Engineer: The target is a DUF5333 family protein: MKLRFVFAVGLGVVSIGSPALAQSKYDVFVGQYMAAAHVVTNCDEFTVSSAQEAGTIAKTQEGLRRQKVLKSLFYGKTAWLNAQGDSTLSERGVDPKNTKKICRFGRAVVGTDDAIGRFLGKK

The starting binder is a nanobody: QVQLQESGGGLVQAGGSLRLSCAASERLSSFRIVGWFRQGPGKEREFAAAIFTGDGITYYADSVKGRFTISRDNDKNTVYLQMNSLKPDDTAVYYCAAISKNSPMIGTSTEYYDYWGQGTQVTVSS

Where do they meet?

Analyst: On a mostly helical surface of the target. All structures and binding changes here are computed predictions, not observations, and numbering is sequential along each chain, not by an antibody scheme. Target Phe74 is surrounded by binder Ile33 in CDR1, framework Phe47, Ala50, Phe52 and Tyr59 in CDR2, and Ile106 and Thr108 in CDR3. Binder Arg32 hydrogen-bonds to target Gln52, while CDR3 reaches target Tyr33, Met34, Val48 and Ala51.

Engineer: Which way does affinity move if the binder takes arginine 32 to glycine, serine 103 to alanine and proline 104 to phenylalanine?

Analyst: Upward, by prediction. Gly32 gives up the arginine's hydrogen bond to target Gln52, and binder Thr108 loses its backbone bond to target Phe74. In CDR3, Ala103 takes over the proline's backbone bond with target Ala51. Phe104 still meets target Val48, adds Ala37 and bonds to Tyr33 through its backbone. The ring may cover that hydrophobic patch better, though no mutation is isolated. This becomes the parent, the best design so far, on which steps build.

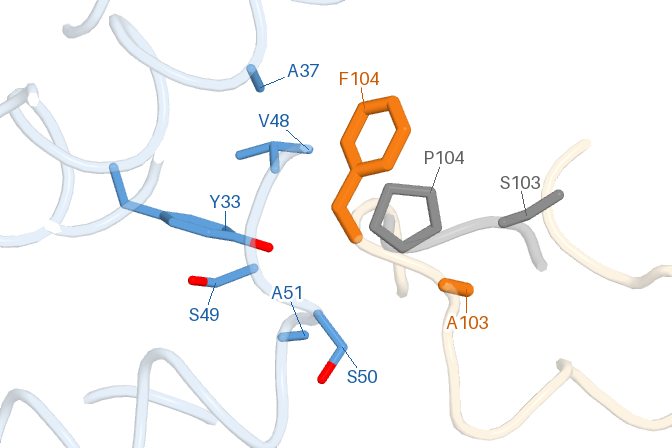
Proline 104 to phenylalanine and serine 103 to alanine, old side chains gray and new orange, with target Tyr33, Ala37, Val48 and Ala51 in blue. In every panel, a dashed line is a polar contact in that particular model; only those that persist from model to model count as bonds in the text.

Engineer: Does methionine 105 to arginine weaken binding?

Analyst: No, it strengthens predicted binding. This CDR3 residue trades contact with target Met34 for a hydrogen bond to target Asn82, suggesting that a long side chain with a polar tip suits the spot. The parent keeps Arg105.

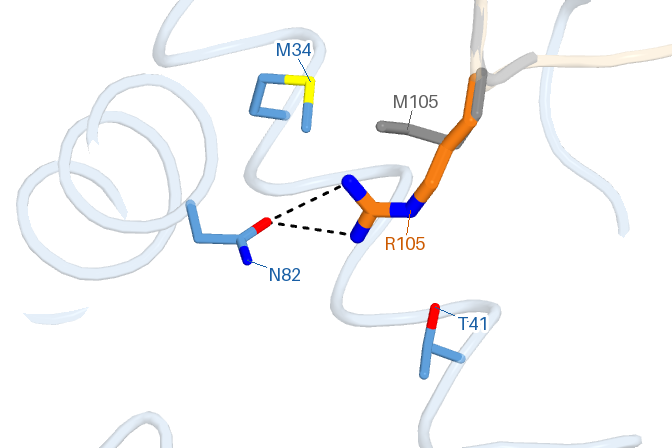
Methionine 105 to arginine, with target Met34, Thr41 and Asn82.

Engineer: With phenylalanine 31 to alanine, glycine 54 to serine and aspartate 114 to asparagine, is the complex more or less stable?

Analyst: More stable, as modelled. In CDR2, Gly54 only grazes target Gln52, whereas serine, which brings a hydroxyl, hydrogen-bonds to it. Binder positions 31 in CDR1 and 114 in CDR3 have no lasting target contact before or after. The new bond may contribute, but so may indirect effects. All three mutations carry forward.

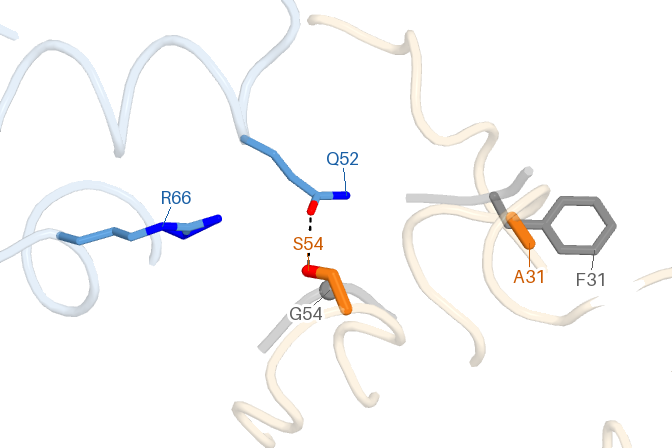
Glycine 54 to serine and phenylalanine 31 to alanine, with target Gln52 and Arg66.

Engineer: True or false: a variant with tyrosine 59 to valine, phenylalanine 104 to isoleucine, isoleucine 106 to methionine and glycine 107 to tyrosine outperforms the parent.

Analyst: False, it is predicted to bind far worse, and it cannot be placed reliably. In the parent, Tyr59 lies against target Lys71, Phe74 and Tyr75, Ile106 against target Ala51, Leu73 and Phe74, and Gly107 just brushes that Phe74. Removing the rings at 59 and 104, reshaping 106 or crowding 107 could each spoil the fit. The parent stays.

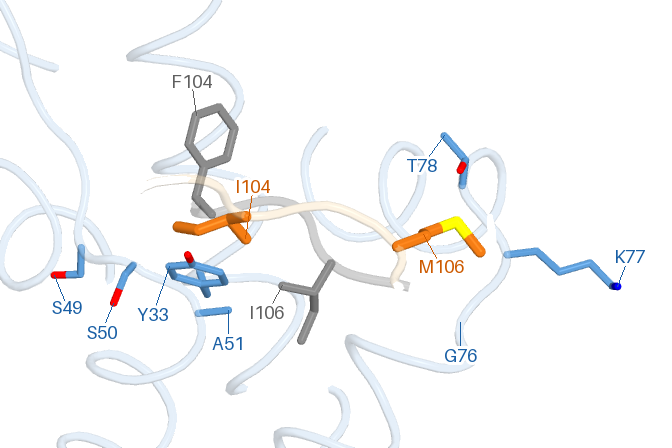
Phenylalanine 104 to isoleucine and isoleucine 106 to methionine, laid onto the parent's pose, with target Tyr33, Ser49, Ser50 and Ala51.

Engineer: Do phenylalanine 52 to tyrosine, serine 54 to alanine and isoleucine 57 to threonine favour binding or disfavour it?

Analyst: They disfavour it in the prediction and are dropped. In CDR2, Tyr52 still touches target Gln52 and Leu70, and Thr57 still touches target Gln67. Ala54, lacking a hydroxyl, loses the bond to target Gln52. Binder Gly32 also loses a backbone bond to that glutamine, and binder Thr108 leaves target Tyr75. The cost cannot be assigned to one mutation.

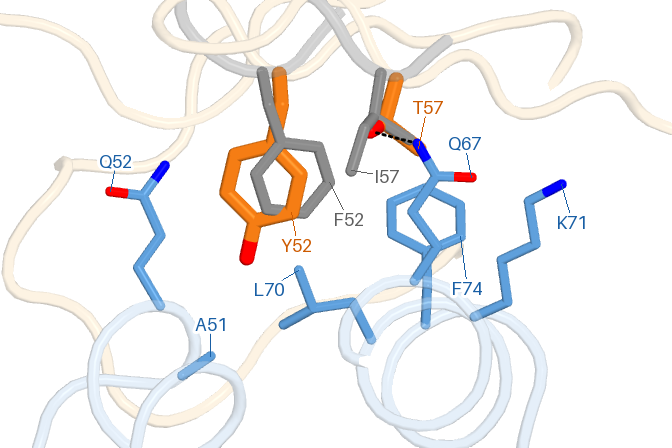
Phenylalanine 52 to tyrosine and isoleucine 57 to threonine, with target Gln52, Gln67 and Leu70.

Engineer: Does isoleucine 106 to alanine reduce the binder's hold?

Analyst: Yes, the predicted hold is greatly reduced, and no dependable pose emerges. A methyl group probably cannot fill the space isoleucine occupies among target Ala51, Leu73 and Phe74. The parent is unchanged.

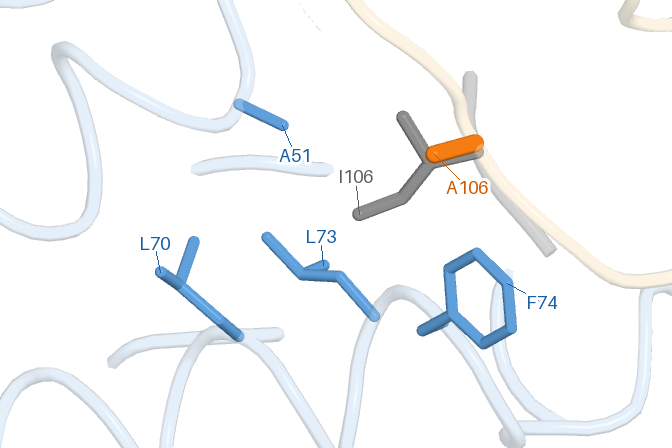
Isoleucine 106 to alanine, with target Ala51, Leu70, Leu73 and Phe74.

Engineer: Where does affinity go with isoleucine 106 to histidine?

Analyst: Sharply downward, as computed, again without a trustworthy pose. Histidine has bulk, but its flat, polar ring seems a poor match for those nonpolar neighbours. Isoleucine stays.

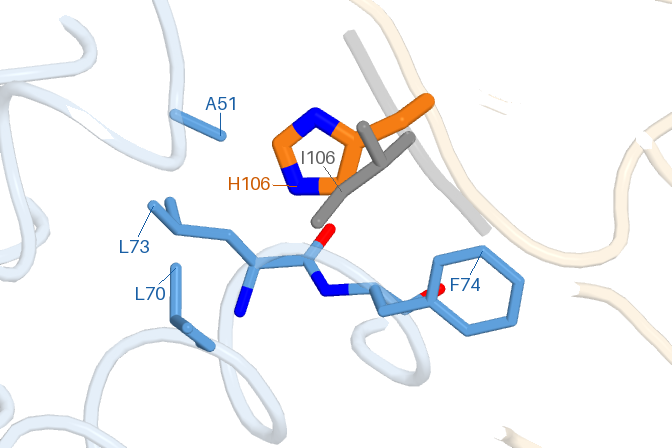
Isoleucine 106 to histidine, with target Ala51, Leu70, Leu73 and Phe74.

Engineer: Do aspartate 55 to tyrosine, lysine 101 to threonine and isoleucine 106 to serine weaken binding?

Analyst: Yes, predicted binding is much weaker, and the binder sits differently. In CDR2, Asp55's salt bridge to target Arg66 disappears, and Tyr55 instead meets target Met34, Ala37 and Asn82, hydrogen-bonding to the asparagine. In CDR3, Thr101 loses the lysine's faint contact with target Ser50 and Gln52, and Ser106 shifts to target Tyr75. New contacts in a new pose need not mean improvement, and this step is discarded.

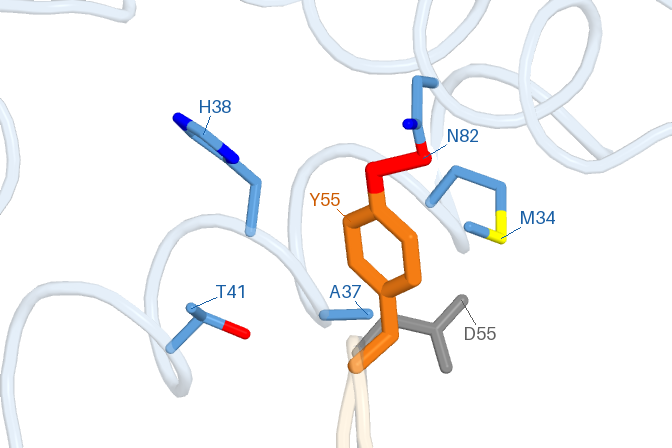
Aspartate 55 to tyrosine, the old binder laid onto the new pose, with target Met34, Ala37 and Asn82.

Engineer: If phenylalanine 52 to histidine goes in, is the complex more or less stable?

Analyst: About equally stable in the model. His52 keeps contact with target Leu70 but not Gln52. Binder Ser54 loses its bond to that glutamine, and binder Thr108 its contact with target Tyr75, so neither interaction looks indispensable. The parent retains Phe52.

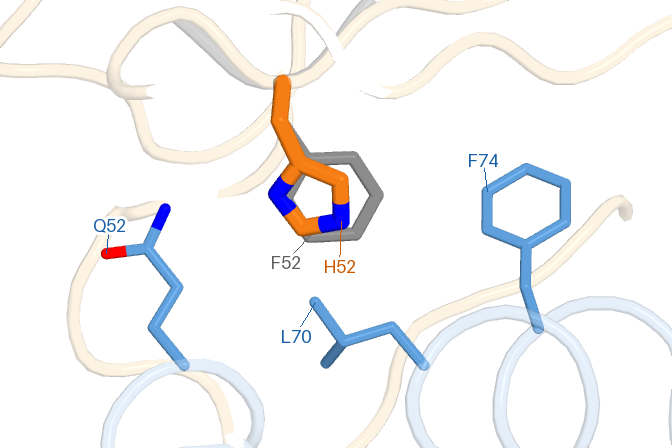
Phenylalanine 52 to histidine, with target Gln52, Leu70 and Phe74.

Engineer: True or false: serine 100 to arginine beats the parent.

Analyst: False, they are predicted to tie. Neither residue at this CDR3 position steadily engages the target, which may be why. Binder Gly32 loses its backbone bond to target Gln52 at no apparent cost. The mutation is not kept.

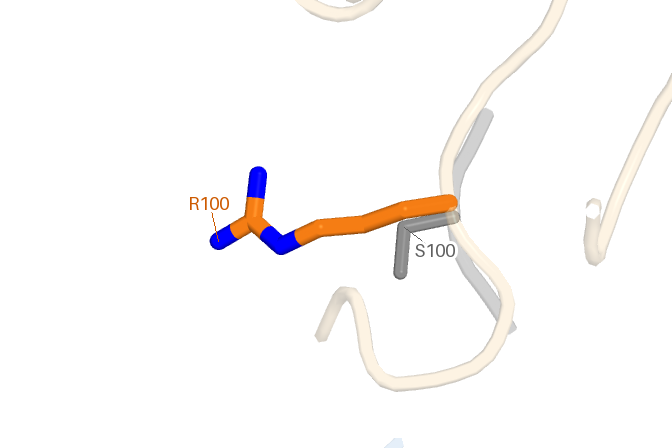
Serine 100 to arginine, with no target residue close enough to draw.

Engineer: Is binding favoured or disfavoured by isoleucine 57 to serine, tyrosine 59 to lysine, alanine 103 to asparagine and arginine 105 to tryptophan?

Analyst: Strongly disfavoured, by prediction, with no reliable placement to inspect. In the parent, Ile57 rests on target Gln67, Ala103 bonds to target Ala51, and Arg105 now only skims target Thr41 and Asn82. Lys59 would replace a ring with a positive charge beside target Lys71 and Phe74, a plausible liability, but the mutations cannot be separated. The parent stands.

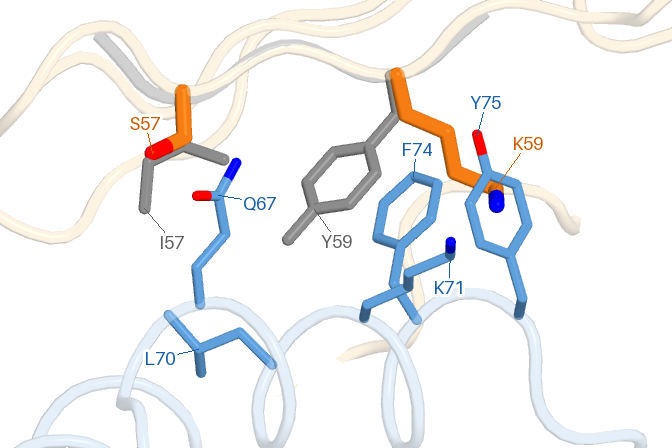
Tyrosine 59 to lysine and isoleucine 57 to serine, laid onto the parent's pose, with target Gln67, Lys71, Phe74 and Tyr75.

Engineer: Does isoleucine 106 to leucine loosen the hold?

Analyst: Yes, the computed hold is reduced, though less than with alanine or histidine. Leucine still meets target Ala51, Leu73 and Phe74, but binder Gly32 loses its bond to target Gln52 and binder Thr108 leaves target Tyr75. Since leucine differs only in branching, shape appears to matter alongside hydrophobicity. Ile106 remains.

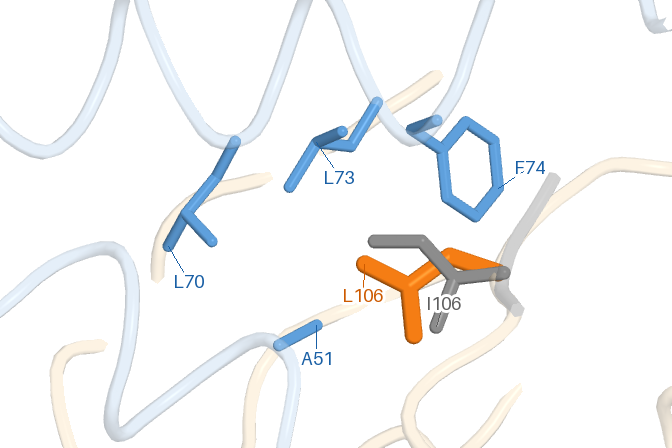
Isoleucine 106 to leucine, with target Ala51, Leu70, Leu73 and Phe74.

Engineer: Which way does affinity move with phenylalanine 52 to leucine, serine 54 to threonine, tyrosine 59 to phenylalanine and tyrosine 112 to arginine?

Analyst: Upward in the prediction, making this the parent. Leu52 keeps target Gln52 but releases Leu70, and Thr54 preserves the bond to that glutamine. Phe59 covers target Lys71, Phe74 and Tyr75 as tyrosine does, and Arg112 in CDR3 inherits a hydrogen bond to target Thr78. Binder Gly32 and Thr108 lose the same contacts as in the previous step, so those losses alone hardly decide an outcome. The contacts do not explain this gain.

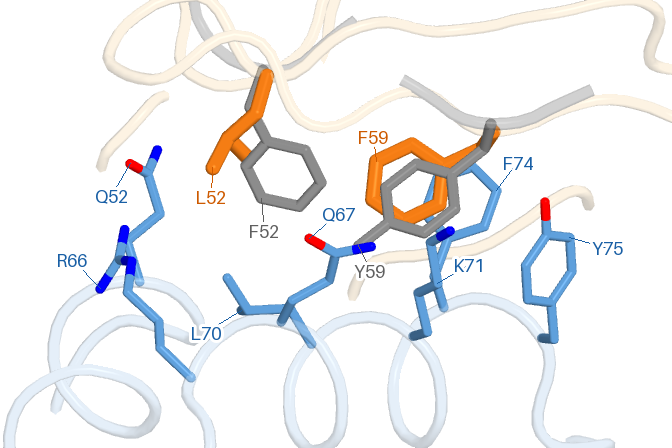
Tyrosine 59 to phenylalanine and phenylalanine 52 to leucine, with target Gln52, Leu70, Lys71, Phe74 and Tyr75.

Engineer: Do isoleucine 57 to leucine, alanine 103 to tyrosine and isoleucine 106 to proline weaken binding?

Analyst: Yes, severely, as modelled. Yet Leu57 adds target Leu70 to Gln67, Tyr103 leans on target Ala51 while keeping the backbone bond, and Pro106 retains isoleucine's neighbours. Binder Arg105 gains target Met34, while binder Phe104 loses a contact the parent has with target Val40. Proline may strain the loop or fill the space poorly, but the contacts leave the cause open. None carries forward.

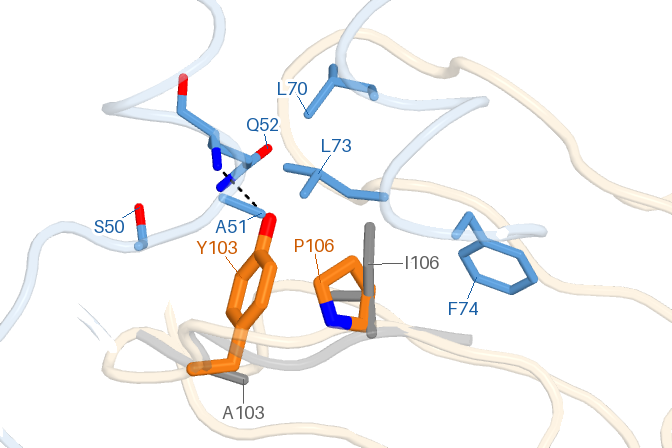
Isoleucine 106 to proline and alanine 103 to tyrosine, with target Ala51, Leu73 and Phe74.

Engineer: With phenylalanine 59 to methionine, phenylalanine 104 to histidine and isoleucine 106 to leucine, is the complex more or less stable?

Analyst: Far less stable, by prediction, with no credible pose. Leu106 is already unfavourable alone in an earlier parent. Removing the ring beside target Phe74 and Tyr75, and bringing polarity to target Ala37, Val40 and Val48, may compound that. The parent stays.

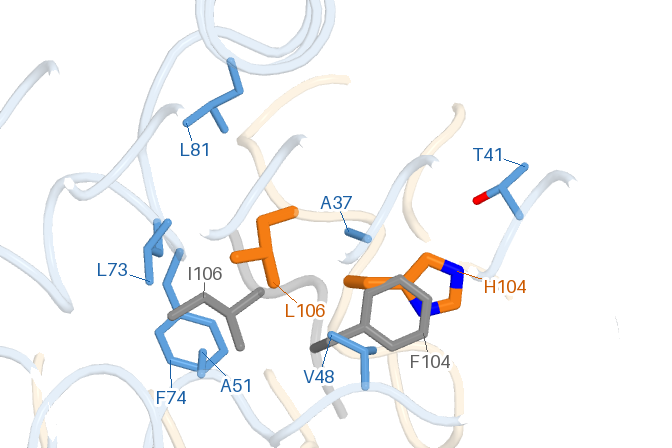
Phenylalanine 104 to histidine and isoleucine 106 to leucine, laid onto the parent's pose, with target Ala37, Val48, Leu73 and Phe74.

Engineer: Which design is best overall?

Analyst: The parent that gains Leu52, Thr54, Phe59 and Arg112 on top of Ala31, Gly32, Ala103, Phe104, Arg105 and Asn114. It is predicted to bind far better than the start, with a confidently modelled interface: QVQLQESGGGLVQAGGSLRLSCAASERLSSAGIVGWFRQGPGKEREFAAAILTTDGITFYADSVKGRFTISRDNDKNTVYLQMNSLKPDDTAVYYCAAISKNAFRIGTSTERYNYWGQGTQVTVSS

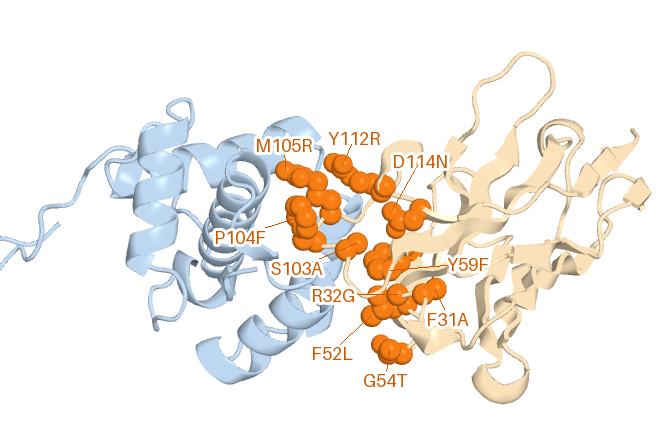
The whole final complex, target pale blue and binder pale orange, with side chains that differ from the start as orange spheres.

Engineer: What does this target want from a binder?

Analyst: The predictions favour a hydrophobic surround for target Phe74, built from binder Ile33, Phe47, Ala50, Thr108, an aromatic ring at 59 and, most clearly, isoleucine at 106. They also favour Phe104 against target Ala37, Val40 and Val48, though the evidence for both rings comes from combined mutations. Arginine is preferred to methionine at 105, although its hydrogen bond does not persist.

Around that core, the best design has backbone bonds from binder 60, 103 and 104 to target Tyr75, Ala51 and Tyr33 respectively. It offers a small hydroxyl residue at 54 to target Gln52, an acid at 55 to target Arg66, and a hydrogen-bonding residue at 112 to target Thr78. Binder positions 52 and 100 appear more tolerant. The predictions argue against shrinking, rebranching or adding polarity to Ile106, and against combinations that strip the hydrophobic rings from 59 or 104.